Designing a minibinder against a PIG-L family deacetylase

The target is a PIG-L deacetylase family protein from Verrucomicrobium, and the sequence used here may be just one domain of it.

Target sequence: MNTCTSALLTAQLLKRAEPVLSVSQVPVVVVAPHEDDETFGCGGLIALKRQLGVPVTVVFVSDGGGGYQEGTTAPPDIVAVREKEALEATGVLGVPVEHVQFLHYPDTRLGKLDEVDRRRLVSTLTECFNQHAQLEVYVTHQRDLHPDHEATCRAVMEAVSRSSSQVRLFEYPIWIRWMGKFHRNLQWSDFPGLIKVSIAPVHATKLRAIQAYTSQIGMLGRAHLRCYEQVWEIFVERPRPHQP

Its site combines helices and loops. A helical stretch bears Trp175, Trp178, Met179, Lys181 and Phe182, with Met219 and Leu220 making a further greasy patch. Leu145, His146, Pro147 and Glu150 form another part, and polar loops carry Glu70, Asp107 and Thr108.

The binder is a 74-residue helical miniprotein that starts as: GKLKSPNLPRVMELLELIAEDYKEEMEAAKKAGNKELEEEIREVFDDYLKAIAFGFRVDLKDAREEFKRRVKEL

A model of the two together, with the target as the first chain:
Amino acid sequence: MNTCTSALLTAQLLKRAEPVLSVSQVPVVVVAPHEDDETFGCGGLIALKRQLGVPVTVVFVSDGGGGYQEGTTAPPDIVAVREKEALEATGVLGVPVEHVQFLHYPDTRLGKLDEVDRRRLVSTLTECFNQHAQLEVYVTHQRDLHPDHEATCRAVMEAVSRSSSQVRLFEYPIWIRWMGKFHRNLQWSDFPGLIKVSIAPVHATKLRAIQAYTSQIGMLGRAHLRCYEQVWEIFVERPRPHQP
Amino acid sequence: GKLKSPNLPRVMELLELIAEDYKEEMEAAKKAGNKELEEEIREVFDDYLKAIAFGFRVDLKDAREEFKRRVKEL
């Protein structure tokens, strides 16, 4: 019996999602709050784009320094460990090392940045987005349960609104795929422009990239990890945010 | 209490909803006399607590204690 699972939400999302069988030639920026989110949510998309020679940039917002089990001693170099794992994972997906950026904001505190740091983050993202005349931007879902994921989405939306580029904005679910039933007042209006991208041709590549995150995958539980091992990836396409 | 997290309000909201769902499912399993299902429910819900401990920086022992407290209160 599977009575309490985000597997039911994932199945409903997959049923309702418009299938997309091929990816565009438009360059991509993937913005990930933590090292692993880009691979879990977007690893297949990234690999498909890279097979076509499309430029992909991956931006990691936080330093990942909270990526260990609470109540245990923090590994002395967890930030460096996660950075190395991220370079291995994105390399497996085909992203050149010079297209991976680490911004090193403090893990667990992305929604609590002071105004100076928040404006700097938005400015950095805006400059990144301006490198291409036409761009697809991928970020975690605006209601993805984890405050860092939600804050990252808000920063990206503001950066897109300020960007001079022609941007299509996509959101990828991470936590709500597993725990979405425990999201008070989650509604179908939270999933406009719902698509699923077939990643069957690169599925094995995504699975290899996931395994590069050895410091993280052991803490997730098998059922949780399986949410990211499907042959479809789920995205919400948002209208472009307007400048205030 | 002793529950600590940099994201405490979200953790408390999740624990509330998880406890409510657990109580409903466990009551139905007990009413049906299904001991195998009772054990499955305990295991699945402990996996949710592990996920909260990992993702939201909560000590797992503390999360389990708070969960038990909330289930009792329902």
């Amino acid at each position: 019996m599977n009575t309490c699972t985000s597997a039911l939400l994932t199945a409903q999302l997959l049923k309702r999602a418009e299938p997309v069988l091929s990816v565009s030639q438009v360059p991509v920026v993937v913005v990930a709050p933590h090292e692993d989110d880009e691979t879990f949510g977007c690893g297949g998309l990234i690999a498909l784009k890279r097979q076509l020679g499309v430029p992909v940039t991956v931006v990691f917002v936080s330093d990942g320094g909270g990526g260990y089990q609470e109540g245990t001693t923090a590994p002395p170099d967890i930030v460096a460990v996660r950075e190395k794992e991220a370079l291995e994972a994105t390399g497996v997906l085909g992203v050149p090392v010079e297209h991976v950026q680490f911004l090193h904001y403090p893990d667990t505190r992305l929604g609590k940045l002071d105004e100076v740091d928040r404006r700097r983050l938005v400015s950095t993202l805006t400059e990144c987005f301006n490198q291409h005349a036409q761009l697809e931007v991928y970020v975690t879902h605006q209601r993805d349960l984890h405050p860092d994921h939600e804050a990252t989405c808000r920063a990206v939306m503001e950066a897109v609104s300020r960007s001079s580029s022609q941007v299509r904005l996509f959101e990828y679910p991470i936590w709500i795929r597993w725990m979405g039933k425990f999201h008070r007042n989650l509604q179908w209006s939270d999933f406009p422009g719902l698509i699923k991208v077939s990643i069957a041709p690169v599925h094995a590549t995504k699975l290899r990239a996931i395994q590069a995150y050895t410091s993280q995958i052991g803490m997730l539980g098998r059922a949780h990890l399986r949410c990211y091992e499907q042959v479809w990836e789920i995205f919400v396409e948002r209208p472009r945010p307007h400048q205030p | 209490g002793k529950l600590k997290s940099p994201n405490l309000p979200r953790v408390m909201e999740l624990l509330e909803l998880i406890a409510e769902d657990y109580k409903e499912e466990m009551e139905a399993a007990k009413k049906a006399g299904n001991k195998e299902l009772e054990e499955e429910i305990r295991e699945v819900f402990d996996d949710y607590l592990k996920a909260i401990a990992f993702g939201f920086r909560v000590d797992l022992k503390d999360a389990r204690e708070e969960f038990k407290r909330r289930v009792k209160e329902l």

Every structure and outcome here is a prediction, and none rests on a binding measurement. Each design is compared with its parent, the best design up to that point, and substitutions always refer to the binder.

1. What happens when F45M + F54L removes two aromatic rings from the binder's second helix? Predicted affinity is essentially unchanged. Phe45 only grazes the target's Phe182, and methionine finds no lasting partner. Leu54 keeps the old ring's packing on the target's Met219 and Leu220 and adds Gly67, so an aliphatic side chain seems adequate here. The parent stays.

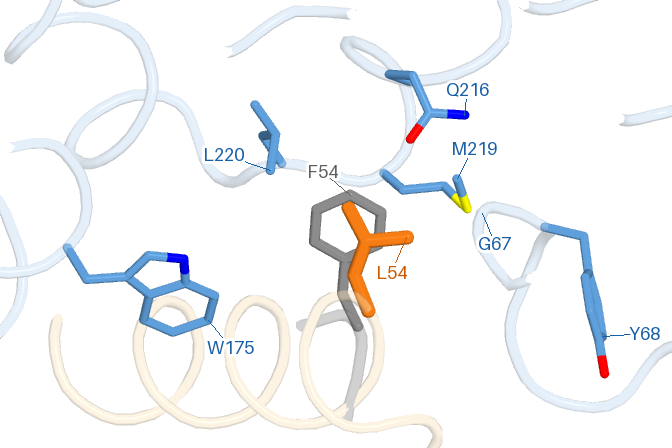
F54L near the target's Met219 and Leu220, with the old side chain gray, the new one orange and target residues blue. The close-ups each come from a single predicted structure, whose polar contacts are dashed; some don't hold up in repeat predictions, and the text doesn't count them.

2. How does the binder fare with E25Y + Y48H? It is predicted to bind worse. Tyr25, in the first helix, packs on the target's Cys4 and hydrogen-bonds to Lys181, both of which glutamate hardly reaches. Tyr48, in the second, lies against the target's Trp178, Met179 and Phe182, and histidine lets go of Met179. A smaller, more polar ring may cover this hydrophobic patch poorly, though either substitution could be responsible.

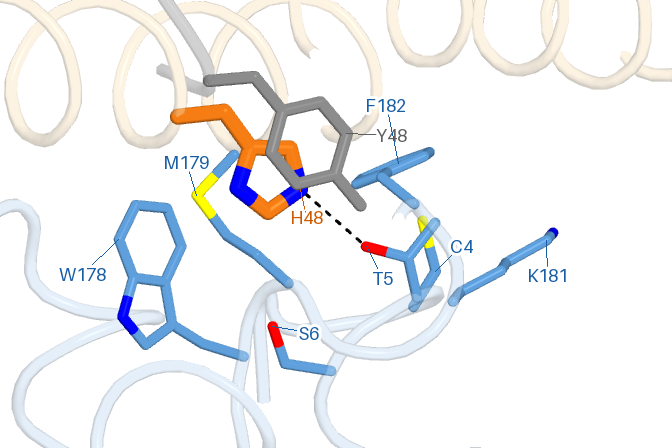
Y48H beside the target's Trp178, Met179 and Phe182.

3. Can the end of the second helix and the following loop take F56R + D59E? The modelled interface deteriorates sharply, and no reliable binding arrangement emerges. In the parent, Phe56 nestles against the target's His146, Pro147 and Trp175, while Asp59 merely brushes Glu70 and Gly71. Putting a charge in place of a well-packed ring is the likelier cause, but there are no trustworthy new contacts to inspect.

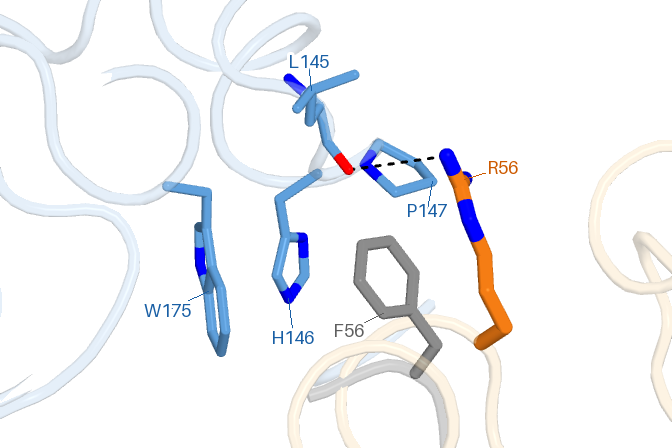
F56R with the target's His146, Pro147 and Trp175.

4. What about L37W + Y48F, both in the second helix? Predicted affinity holds about level, and the parent is retained. Position 37 has no steady partner on the target before or after. Phe48 covers the target's Trp178, Met179 and Phe182 as tyrosine does, suggesting that the ring matters more than its hydroxyl.

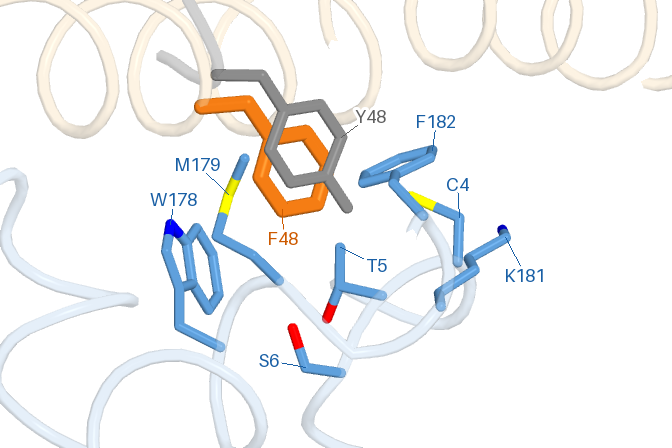
Y48F against the target's Trp178, Met179 and Phe182.

5. Where does L17K + F45Y take us? The modelled interface improves, and this design becomes the parent. Lys17, in the first helix, keeps leucine's packing on the target's Phe182 but loses Arg184. Tyr45 turns a glancing touch into packing on that same Phe182 and hydrogen-bonds to the target's Lys181. A ring with a polar tip plausibly suits this mixed surface, but the gain belongs to the pair.

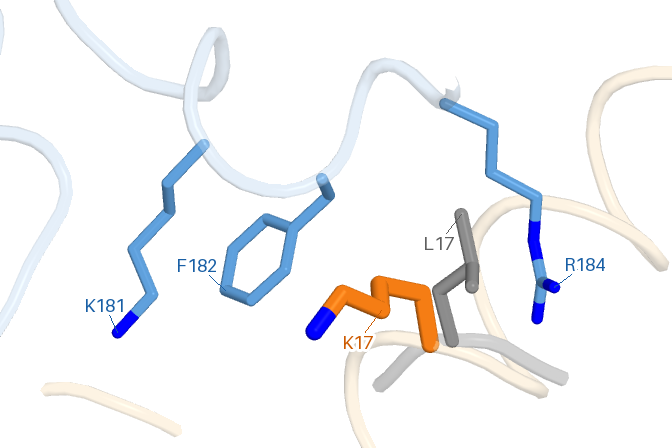
L17K near the target's Lys181, Phe182 and Arg184.

6. Suppose we now make Y45F + F54A? The design is predicted to bind about as well as its parent, which stays. Phe45 gives up the bond to the target's Lys181 and most of the contact with Phe182. Ala54 keeps the target's Met219 but no longer reaches Trp175, Gln216 or Leu220. The binder's Arg57 gains hydrogen bonds to the target backbone at Gly66 and Tyr68, which may compensate. Neither Tyr45's hydroxyl nor Phe54's ring looks indispensable.

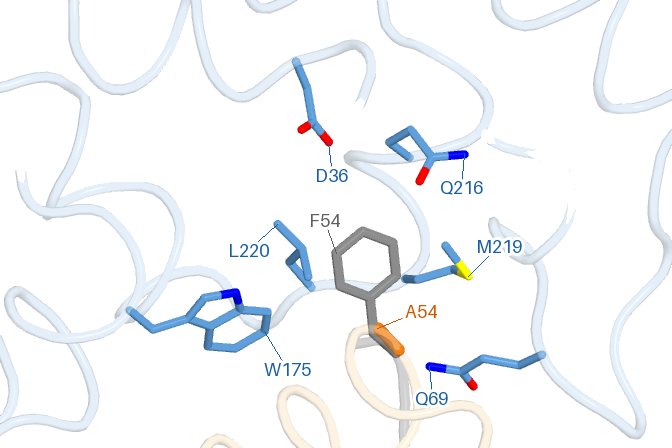
F54A facing the target's Trp175, Gln216, Met219 and Leu220.

7. What comes of N7T + E25Y + F54H + R57E? Predicted affinity is lower. Thr7 still rests on the target's Pro147, and His54 trades some packing for a hydrogen bond to the target's Gln216. Tyr25 forfeits glutamate's salt bridge with the target's Lys181. In the loop, Arg57 has a salt bridge to the target's Glu70 and a hydrogen bond to Tyr68; glutamate loses both and sits near the target's Asp107. Repulsion there is plausible, though the blame cannot be divided.

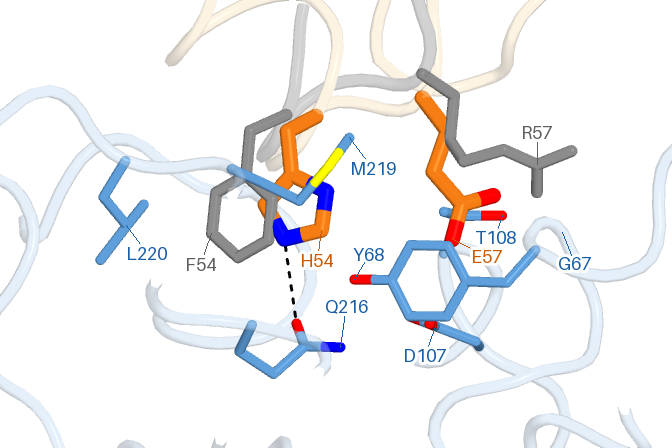
R57E and F54H with the target's Tyr68, Asp107, Gln216 and Met219.

8. What does R10E + D59E do? The modelled interface deteriorates. Arg10, in the first helix, hydrogen-bonds to the backbone of the target's Leu145 and forms a salt bridge with Glu150. Glutamate can do neither and just leans on the target's Pro147. Position 59 remains marginal, and the binder's Arg57 switches from the target's Glu70 to Asp107. Losing Arg10's polar contacts seems the main cost.

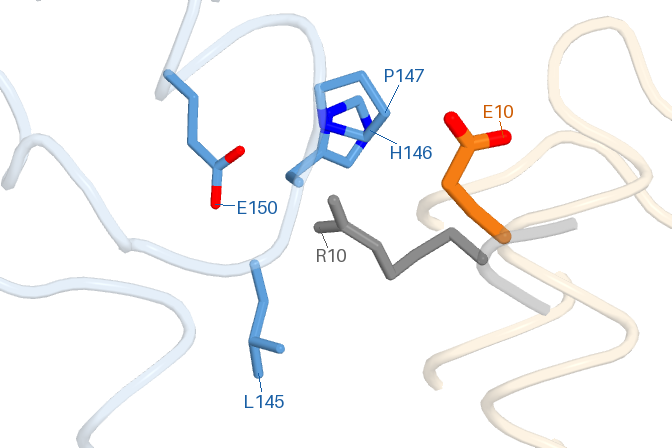
R10E beside the target's Leu145, Pro147 and Glu150.

9. And R10L + F56N, which swaps a charge for grease and grease for an amide? This design is predicted to bind far worse, and it adopts a different pose. Leu10 has no lasting contact to replace arginine's bonds. Asn56 leaves the target's Leu145, His146 and Pro147 and only skims Glu70. Both original side chains grip the same target segment, so together they probably set the binder's position.

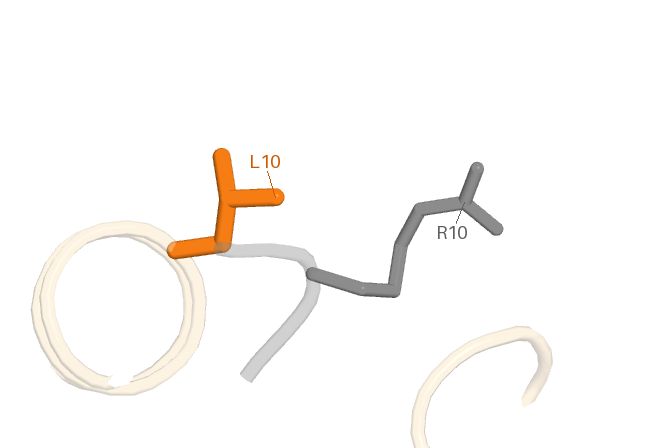
R10L, with the old binder laid onto the new pose and no target residue close enough to draw.

10. How does K17N + Y45E + Y48M + I52M compare with the parent? Its predicted affinity is lower. Asn17 gains hydrogen bonds to the target's Arg184 and the backbone of Phe182, but Glu45 loses tyrosine's hold on Lys181 and Phe182. Met48 still packs on the target's Trp178 and Phe182, without tyrosine's bond to Ser6, and Met52 loosens isoleucine's contact with the target's Met179. The new hydrogen bonds apparently cannot offset the losses along the second helix.

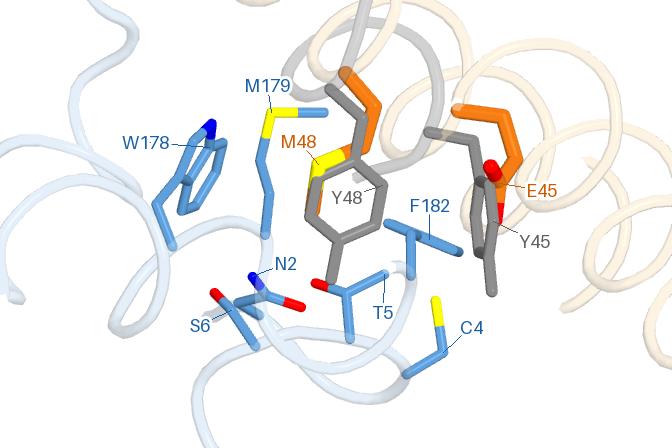
Y48M and Y45E near the target's Ser6, Trp178, Met179 and Phe182.

11. What follows from R10M + L14I in the first helix? The modelled interface deteriorates severely. Methionine has much of arginine's length but no charge or hydrogen-bond donor, and it scarcely reaches the target's Leu145. Ile14, branched closer to the backbone than leucine, largely slips off the target's Met179 and Phe182. Both losses may contribute, and length alone seems insufficient at position 10.

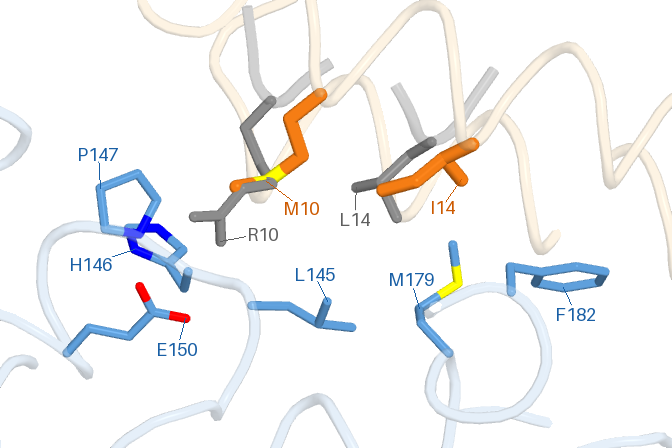
R10M and L14I with the target's Leu145, Glu150, Met179 and Phe182.

12. Does I52L + D59S make a difference? Predicted affinity barely moves, so the parent stands. Leu52 loses isoleucine's packing on the target's Met179, while Ser59, like aspartate, only grazes the target's Glu70. Neither position seems to bear much of the load.

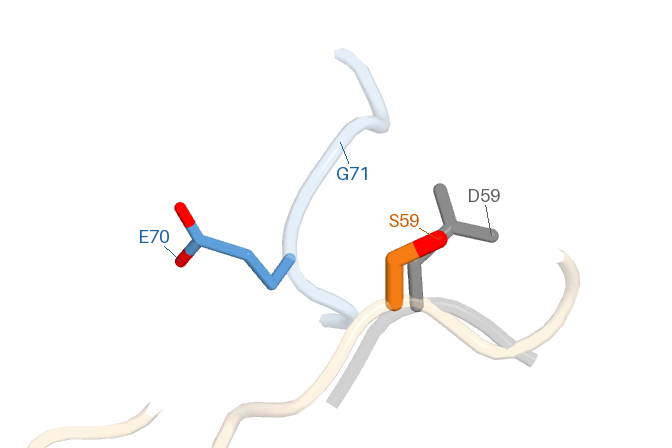
D59S near the target's Glu70 and Gly71.

13. What if the combination is R10E + D47G? The design is predicted to bind worse. Glu10 again exchanges the bonds to the target's Leu145 and Glu150 for packing on Pro147. Gly47 removes a side chain lying on the target's Trp178 and Gly221, and may also weaken the second helix. A similar decline with two different partners points toward R10E, without isolating it.

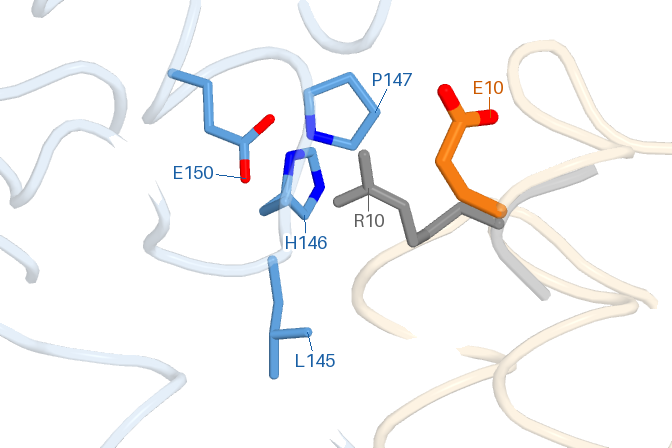
R10E among the target's Leu145, His146, Pro147 and Glu150.

14. How does the binder respond to P6Q + N7Q + R57E + L60M, mostly in its loops? Predicted affinity is much lower. Pro6 packs on the target's Thr108 and makes a backbone hydrogen bond to Lys112; glutamine does neither. Gln7 keeps the target's Pro147, and position 60 stays peripheral. Glu57 abandons the target's Tyr68 and Glu70 but forms salt bridges with Arg109 and Lys112. These do not rescue the design, perhaps because the rigid proline and the arginine both help seat the binder.

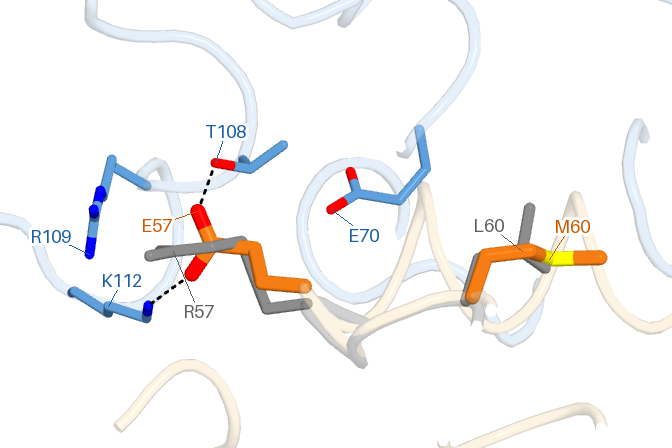
R57E and L60M, with the old binder laid onto the new pose, near the target's Glu70, Thr108, Arg109 and Lys112.

15. What should we expect from D21S + L37K + F54V + E73K? This design is predicted to bind better and takes over as parent. Ser21 keeps the target's Phe182 but loses aspartate's salt bridge to Lys181. Val54 retains only Met219 of the ring's target partners, and positions 37 and 73 stay off the interface. The binder's Ile18 gains the target's Met179, and its Tyr48 gains Lys181. The contacts offer no clear explanation, though the more positive net charge could play a part.

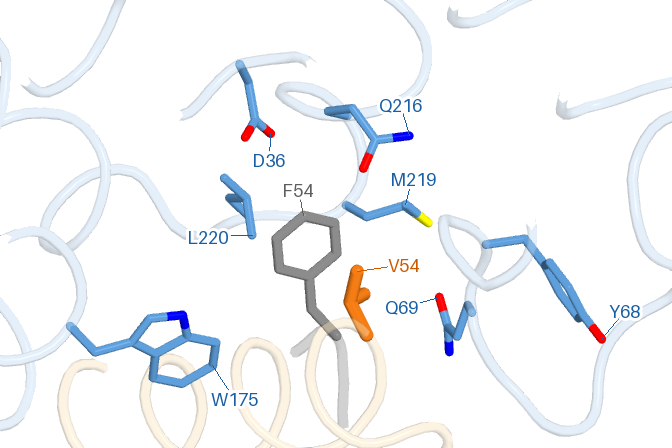
F54V with the target's Trp175, Gln216, Met219 and Leu220.

16. What is the effect of V11I + I41V, adding a carbon in the first helix and removing one in the second? The modelled interface improves, making this the new parent. Neither position steadily touches the target, before or after. Elsewhere, the binder's Pro6 gains packing on the target's Arg109 and Lys112, while its Arg57 loses the hydrogen bond to the target's Tyr68. A shift in how the helices pack is possible, but the contacts do not establish it.

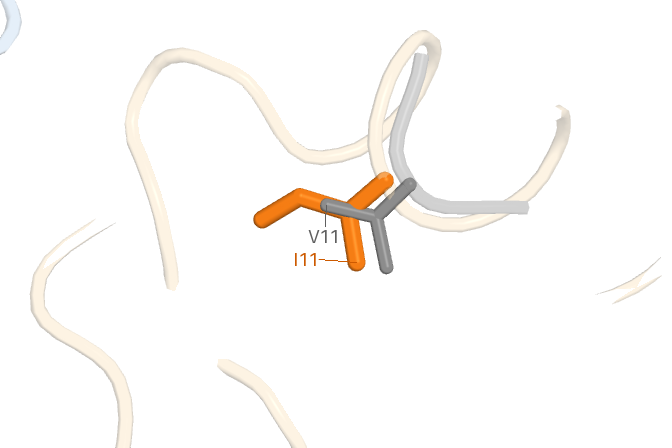
V11I, with no target residue near enough to be drawn.

17. How does Y48I + R57Q turn out? Predicted affinity is lower. Ile48 holds the target's Met179 and Phe182 but misses Trp178, and the binder's Tyr45 loses its contacts too. Gln57 still packs on the target's Gly66 and Thr108, but lacks the salt bridge that this parent's arginine makes with the target's Asp107. Relieving the like-charge approach to the target's Arg82 is apparently not enough to cover these losses.

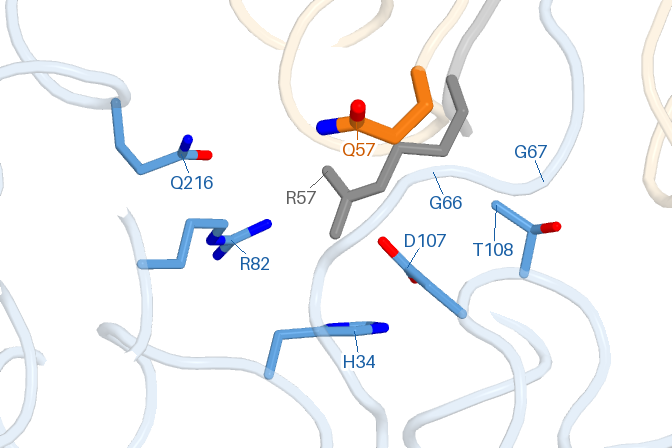
R57Q near the target's Gly66, Arg82, Asp107 and Thr108.

18. What does L14F + R57M bring? The design is predicted to bind worse. Phe14 extends leucine's contact with the target's Met179 to Leu145, Trp175 and Phe182. Met57 keeps the target's Gly66 but loses Thr108 and the salt bridge to Asp107. The missing charge may outweigh the added packing, or the larger ring may crowd the interface.

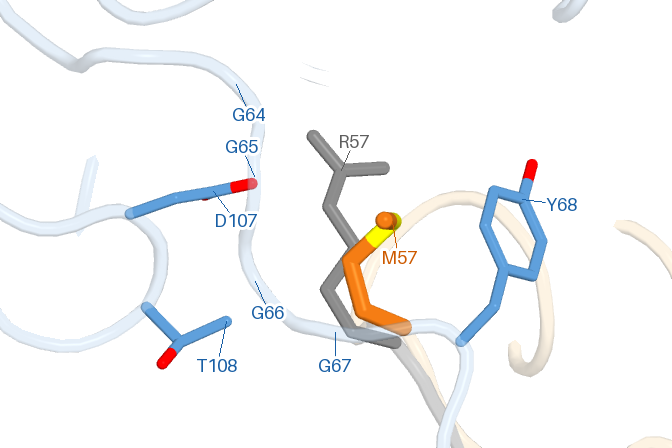
R57M beside the target's Gly66, Asp107 and Thr108.

The best overall is design 16, which carries V11I + L17K + D21S + L37K + I41V + F45Y + F54V + E73K. It is predicted to bind far better than the starting design, with a confidently modelled interface.

Final sequence: GKLKSPNLPRIMELLEKIAESYKEEMEAAKKAGNKEKEEEVREVYDDYLKAIAVGFRVDLKDAREEFKRRVKKL

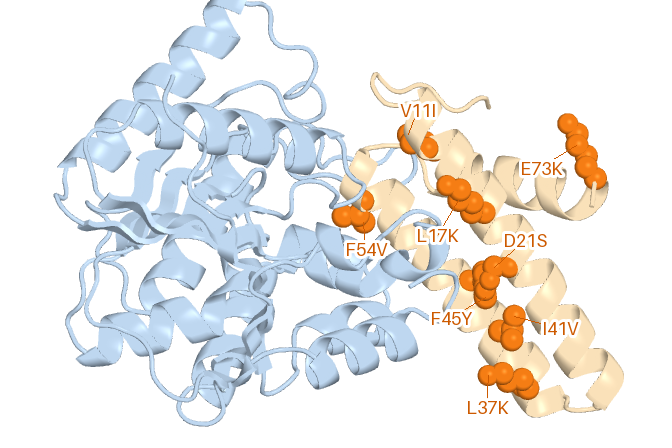
The final complex, with the target pale blue, the binder pale orange and side chains that differ from the start as orange spheres.

What does this target want from a binder? The predictions favor arginine at position 10, for the target's Leu145 backbone and Glu150, and phenylalanine at 56, against its His146, Pro147 and Trp175. They favor arginine at 57, within reach of the target's Glu70 or Asp107, and tyrosine or phenylalanine at 48, across its Trp178, Met179 and Phe182. Pro6 and Leu14 also seem worth keeping, and Tyr45 suits the target's Lys181 and Phe182 without appearing essential. Position 54 tolerates small hydrophobic side chains, 52 accepts leucine, and 59 accepts serine.

The predictions argue against acidic or neutral replacements at 10 and 57, charged or polar ones at 56, and histidine or aliphatic ones at 48. Since every design changes several residues, these preferences are inferred from recurring patterns. Extra contacts alone do not ensure higher predicted affinity, and conservative substitutions away from the interface can raise it.